Student: The target is a hotdog fold thioesterase from Actinomycetes.

Target sequence: MPVAGNTQSLGRLHGGATAAFTEALGSWCALIHASTLDKVCAGVDLNITHHRGATDGLLTGTATPVHLGRTITSHEIVVTDEQGRRICTARITNQLIEPR

Starting binder: QNKPPEVTADIYPLKDEGDDDVTVLRYELRLDGRVYVYTIIVERRDGRYEIVDVIDDDDDDDEEVLALALELARAIIEAYN

Predicted starting complex, target first:
């Protein structure tokens, strides 16, 4: 979602891909931490701010831990384009849970 | 115990360039000083994108990393379907 809840047709398609990218990357980072505690995780919140319109070229997502707890994790994800410009910033919160 | 301070992934947004209905997504994942590269073959059938193959270009087959690459690919494809 290149703009928050925007219904622009082309922007929605690129924004959907960007949102999915940030969610998958953040959830994976949370799972890495959860695995050190023999747990799994579930996403409980995702907040995305689109700073710049999506491009057709390479996008790079970088997930940085904000908090790595025993029950809750939080990561910041920044997506940049090939020129290093910030496309979006996301915060994802995951809850650590016992595996089934 | 490796707790990398950040994880970086590169991805190309899927484009509708409709020739032969085959598109390639290449993922480069950097984790704990290692680089994993997966090539995911996507076919367009009846106007929808579907994953039809995955190639592990480095022969470093880690099932958790592969699962992530597939989740990323599925998420991208669904945004375009």
């Amino acid at each position: 979602m290149p703009v928050a809840g925007n219904t622009q047709s082309l922007g929605r398609l690129h924004g959907g891909a960007t949102a999915a990218f940030t969610e998958a990357l953040g959830s994976w980072c949370a799972l890495i931490h959860a695995s050190t505690l023999d747990k799994v995780c579930a996403g409980v919140d995702l907040n995305i701010t689109h700073h710049r319109g999506a491009t057709d070229g390479l996008l790079t997502g970088t997930a940085t831990p904000v908090h790595l707890g025993r029950t809750i994790t939080s990561h910041e994800i920044v997506v940049t384009d090939e020129q290093g410009r910030r496309i979006c910033t996301a915060r994802i919160t995951n809850q650590l849970i016992e595996p089934r | 115990q490796n707790k990398p301070p950040e994880v970086t992934a590169d991805i190309y947004p899927l484009k509708d360039e409709g020739d032969d209905d085959v598109t390639v997504l290449r993922y480069e994942l950097r984790l704990d000083g290692r680089v994993y590269v997966y090539t995911i073959i996507v076919e367009r059938r009846d106007g929808r994108y579907e994953i039809v193959d995955v190639i592990d270009d480095d022969d470093d087959d880690d099932e958790e990393v592969l699962a992530l690459a597939l989740e990323l690919a599925r998420a991208i494809i669904e945004a375009y379907n």

Every structure and outcome here comes from computed models of the complex, and none from measurement.

What happens with D to N at position 10, in a binder loop?

Tutor: The ranking is essentially unchanged, so the start remains the incumbent. The starting binder has no reliable placement on the target. The neutral N10 rests against target L58 and hydrogen bonds to T60, but those contacts bring no overall gain.

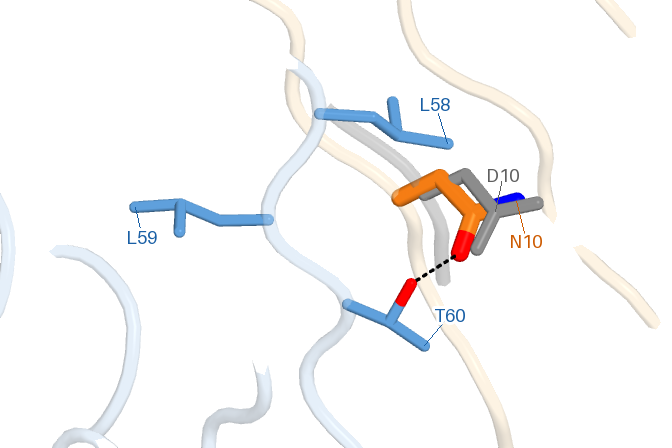
D to N at position 10, with the old side chain in gray, the new one in orange and target L58, L59 and T60 in blue. Here and below, any dashes link polar atoms that lie close in one sampled model; only those that persist from model to model count as bonds in the text.

Student: What about V to Q at position 7 with I to L at position 76?

Tutor: That variant ranks worse. Neither design docks convincingly, so contacts cannot say why. Glutamine makes a hydrophobic site in the binder's first strand polar, while leucine reshapes a side chain in its helix. Either could be responsible.

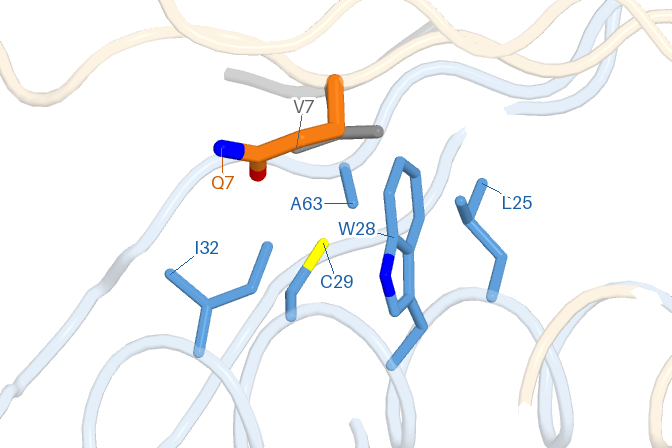
V to Q at position 7, with target L25, W28, C29, I32 and A63.

Student: And E to L at position 6 with I to E at position 11?

Tutor: It ranks about level with the incumbent. A negative charge leaves the first strand and another appears in the following loop, and the binder's placement stays uncertain.

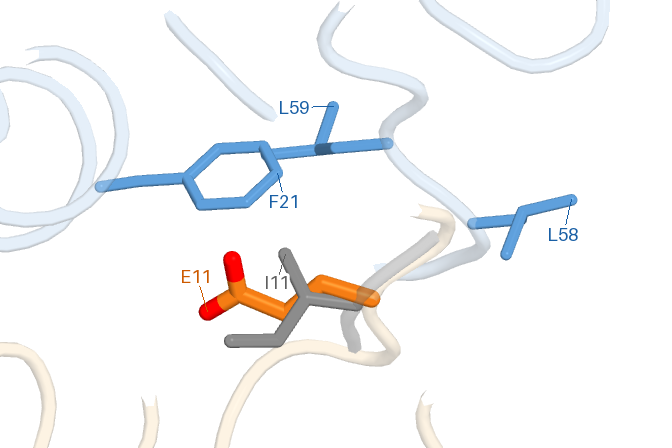
I to E at position 11, with target F21, L58 and L59.

Student: How does A to E at position 9 fare alongside L to G at position 68?

Tutor: It underperforms in silico. There are no dependable contacts to compare. Glutamate adds bulk and charge to the strand, and glycine tends to destabilize a helix, but their effects cannot be separated.

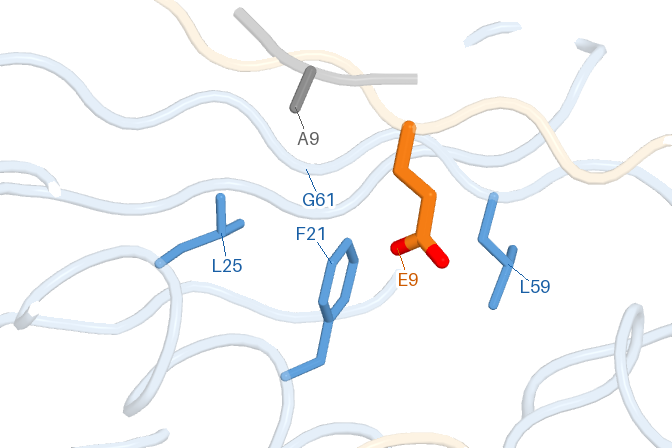
A to E at position 9, shown with target F21, L25, L59 and G61.

Student: What does E to V at position 64 do?

Tutor: The rank hardly moves. Replacing an acid in the binder's helix with a hydrophobic side chain still leaves no well-defined complex.

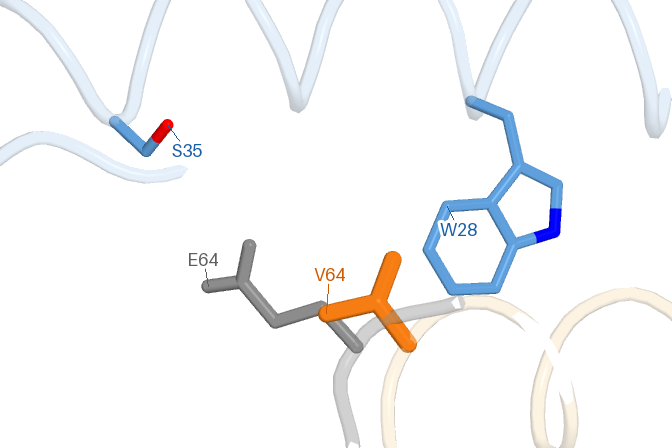
E to V at position 64, with target W28 and S35.

Student: And D to H at position 10?

Tutor: This one roughly ties with the incumbent, and its docking is unresolved. Neither histidine nor asparagine helps here, which suggests the aspartate's charge is not the main obstacle.

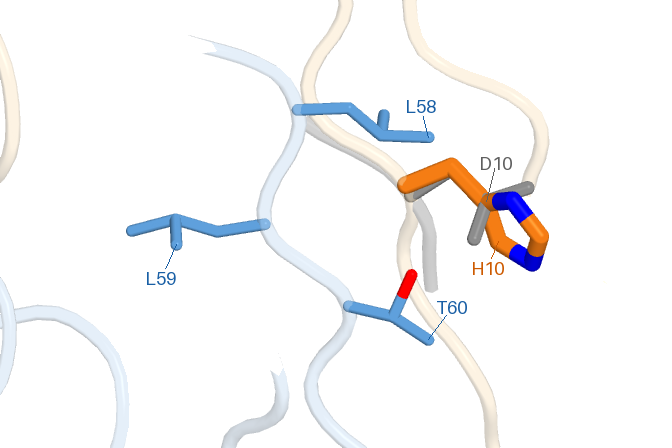
D to H at position 10, with target L58, L59 and T60.

Student: What comes of P to A at position 4?

Tutor: It performs much like the incumbent. A4, in the loop before the first strand, only grazes target P65 and L68. A methyl group offers little surface to bury.

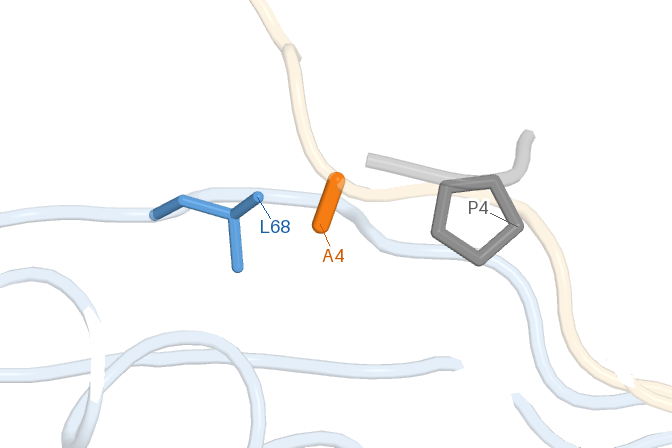
P to A at position 4 with target L68, the old binder overlaid on the new pose.

Student: How about T to I at position 8 with V to D at position 65?

Tutor: The variant ranks lower. With no trustworthy placement before or after, the cause is unclear. The strand loses a hydroxyl and the helix gains a charged residue that forms helices poorly, and either might matter.

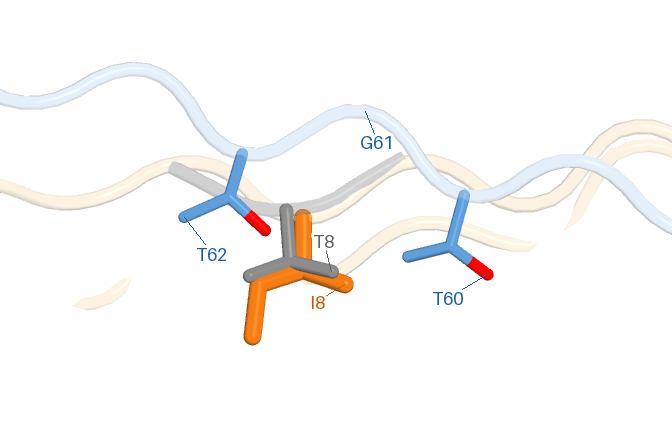
T to I at position 8, with target T60, G61 and T62.

Student: And A to P at position 9 with I to P at position 76?

Tutor: The modelled interaction gets weaker. Again no reliable contacts explain it. Proline lacks the backbone NH that strands and helices use for hydrogen bonding, so it may disturb either element.

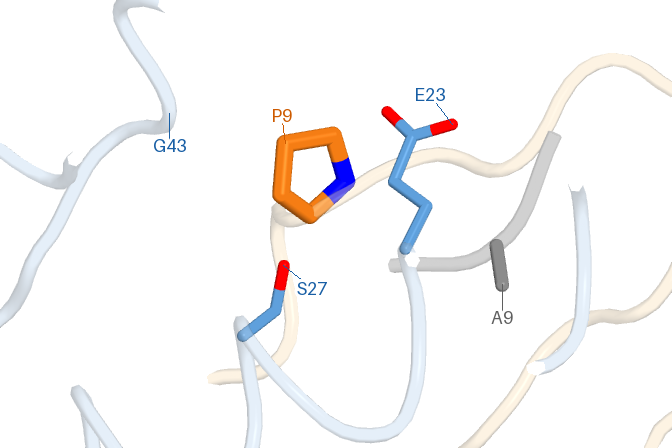
A to P at position 9 with target E23, S27 and G43, the old binder overlaid on the new pose.

Student: What about Y to H at position 80?

Tutor: The ranking stays about the same, and the start is still the incumbent. H80, near the end of the helix, brushes target R12, L13 and A17, apparently too lightly to matter.

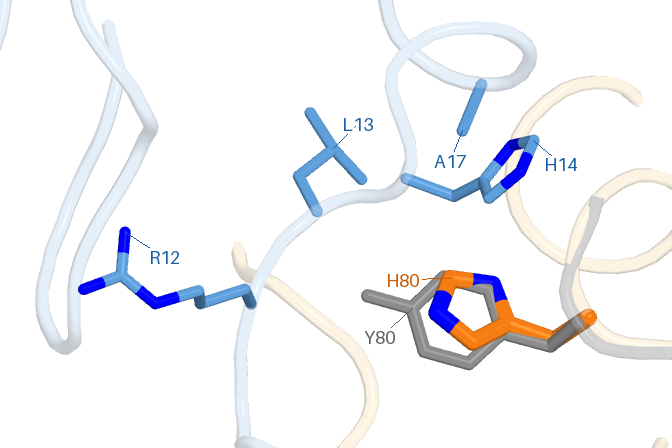
Y to H at position 80, with target R12, L13, H14 and A17.

Student: What does I to Y at position 11 do?

Tutor: The modelled interaction gets much stronger, and this variant becomes the incumbent. Where the isoleucine design has no settled placement, Y11 lies against target F21 and L59, hydrogen bonds to T18, and pairs its backbone with that of L59. Tyrosine probably suits this site because its ring covers hydrophobic surface while its hydroxyl reaches a polar partner. As the only change, it earns the credit.

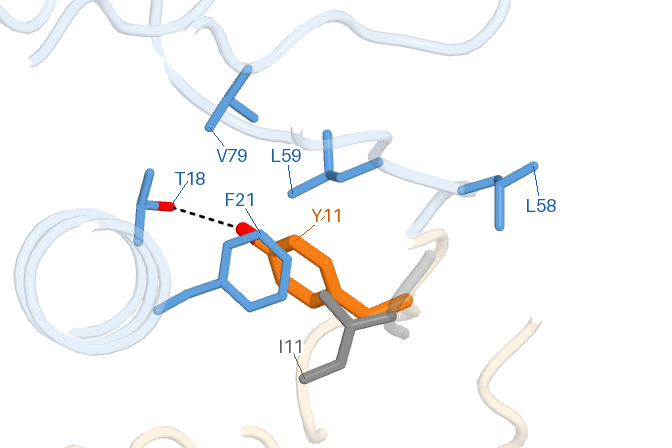
I to Y at position 11, with target T18, F21, L58, L59 and V79.

Student: What about Y to V at position 11 with V to I at position 65?

Tutor: That ranks far worse. The contacts of Y11 with target T18, F21 and L59 give way to an uncertain placement. Binder V65 only skims target W28 in the incumbent, so losing the tyrosine is the likelier cause, though the pair does not isolate it. Valine, like isoleucine and glutamate, lacks both ring and hydroxyl.

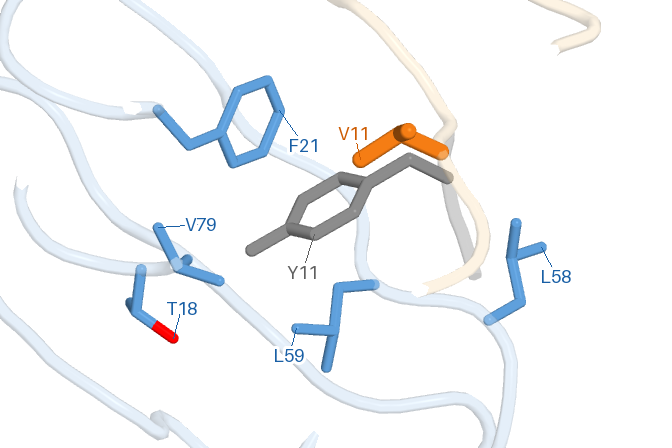
Y to V at position 11, with target T18, F21, L58, L59 and V79.

Student: And P to R at position 13 with E to N at position 71?

Tutor: The modelled interface deteriorates sharply. In the binder's loop, P13 sits against target H14, D56 and L59. The arginine instead meets target R12 and L13, hydrogen bonds to the T55 backbone and forms a salt bridge with D56. Position 71 makes only glancing contact with target A24 either way. Meanwhile the binder shifts, losing the hydrogen bonds from its Y11 to target T18 and from its Y80 to target H14. The new contacts seem not to repay that disruption.

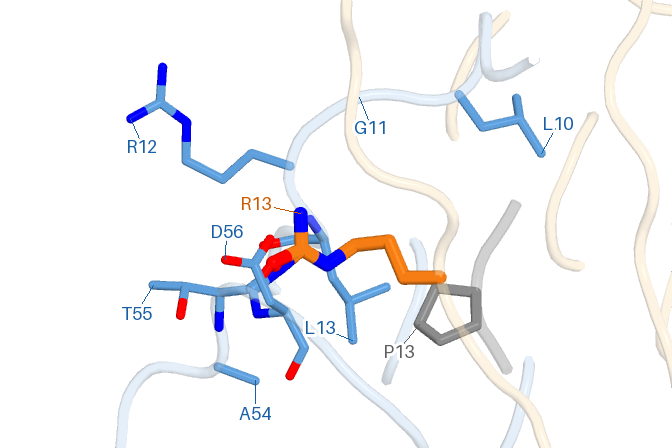
P to R at position 13, with target R12, L13, T55 and D56.

Student: What if P to R at position 13 comes with L to F at position 68?

Tutor: It ranks lower than the incumbent. R13 contacts target H14 and forms the D56 salt bridge, but lacks proline's contact with L59. In the helix, F68 covers target L25 and W28 as leucine does. Binder L31 gains contact with target I32, but binder P4 leaves target L68, and the hydrogen bonds from Y11 to target T18 and from the E64 backbone to target W28 disappear. Both arginine variants lose that Y11 bond, which hints at a shared cause, although neither tests arginine alone.

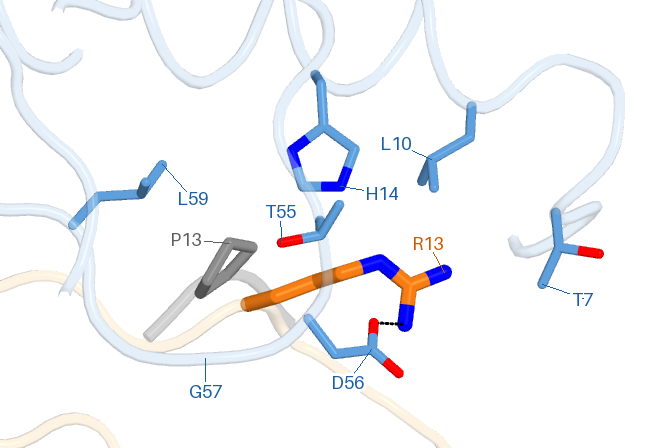
P to R at position 13, with target H14, T55, D56 and L59.

Student: How does Y to R at position 12 fare?

Tutor: In silico, it underperforms. Loop residue Y12 lies across target G57 and L58, whereas arginine keeps only L58. A flat ring probably covers this target loop better than a flexible, charged chain.

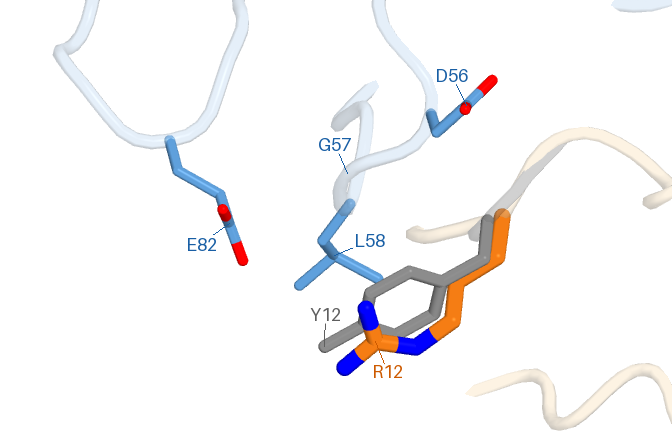
Y to R at position 12, with target D56, G57, L58 and E82.

Student: And E to I at position 6 with A to D at position 75?

Tutor: The modelled interaction gets much weaker. In the incumbent, E6 touches target T62 and hydrogen bonds to T64, while A75 in the helix fits against target A20. The variant no longer docks reliably. Isoleucine cannot make that side-chain bond, and aspartate would push a charge against a nonpolar surface, so either change could be to blame.

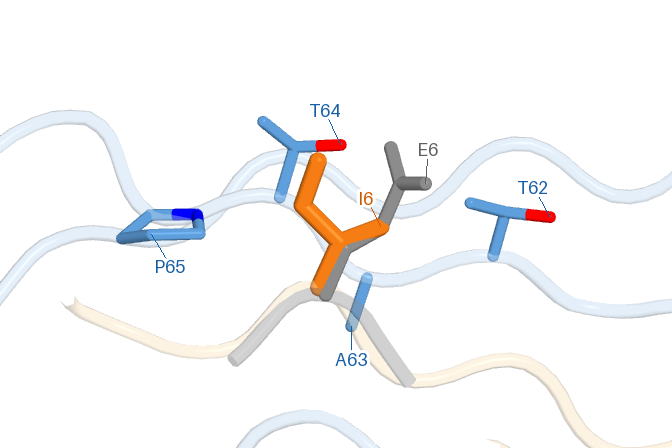
E to I at position 6, with target T62, A63, T64 and P65.

Student: What about P to V at position 5 with L to I at position 29?

Tutor: The modelled interface improves greatly, making this the new incumbent. P5 has only faint contact with target A63 and P65. V5 nestles against target L25, W28 and C29 and forms a backbone hydrogen bond with A63. The binder shifts, so that V7 meets target F21 and pairs with the G61 backbone, and T8 reaches target L58. In exchange, P4 leaves target P65 and L68, and E6 loses its bond to target T64.

Valine favors strands and supplies the NH that proline lacks, which plausibly lets the binder's strand pair further along the target's. Position 29, in the second strand, makes no consistent target contact with either residue, but an indirect contribution cannot be excluded.

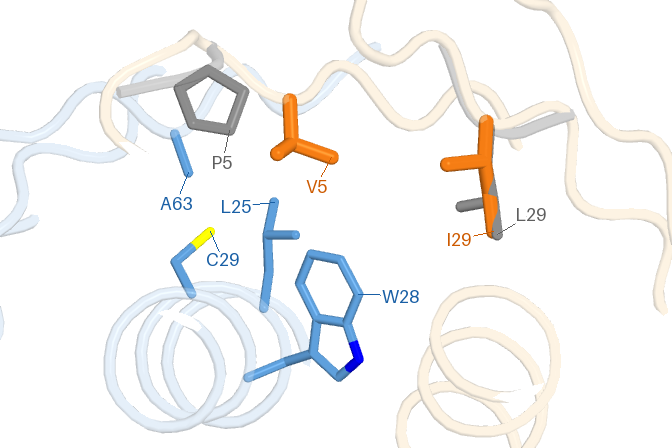
P to V at position 5 and L to I at position 29 with target L25, W28, C29 and A63, the old binder overlaid on the new pose.

Student: Which design is best overall?

Tutor: This incumbent, which ranks far higher than the start and has a confidently predicted interface. It carries P to V at position 5, I to Y at position 11 and L to I at position 29.

Final binder: QNKPVEVTADYYPLKDEGDDDVTVLRYEIRLDGRVYVYTIIVERRDGRYEIVDVIDDDDDDDEEVLALALELARAIIEAYN

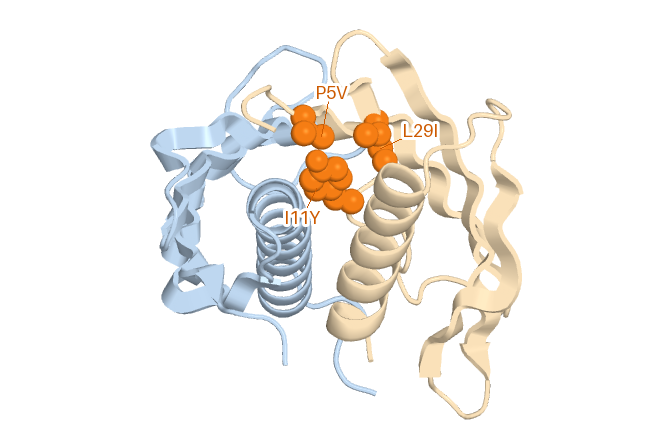
The whole final complex, with the target in pale blue, the binder in pale orange and the side chains that differ from the start as orange spheres.

Student: So what does this target want from a binder?

Tutor: The predictions favor a strand that pairs with the target's own, with the backbones of binder V5, V7 and A9 bonding to target A63, G61 and L59. Hydrophobic, strand-forming side chains at 5 and 7 cover target F21, L25, W28 and C29, while T8 offers a hydroxyl to target T60.

In the loop, they favor tyrosines at 11 and 12, the choices best supported by single changes. In the final model, Y11 contacts target F21, L59 and V79 and hydrogen bonds to the G61 backbone. Y12 now supplies the bond to target T18 and lies against H14, A17, A54 and L59.

The binder's helix adds a mostly nonpolar face. Its L68 and L72 cover target F21, A24, L25 and W28, and its I76 meets A17 and F21. Small alanines at 75 and 79 fit against target A20 and A17.

The predictions argue against giving up either loop tyrosine. More tentatively, since these changes come in pairs, they disfavor proline in the pairing strand, proline or glycine in the helix, polar or charged replacements at 7, 9 and 75, and a salt bridge from position 13 gained at the expense of existing hydrogen bonds.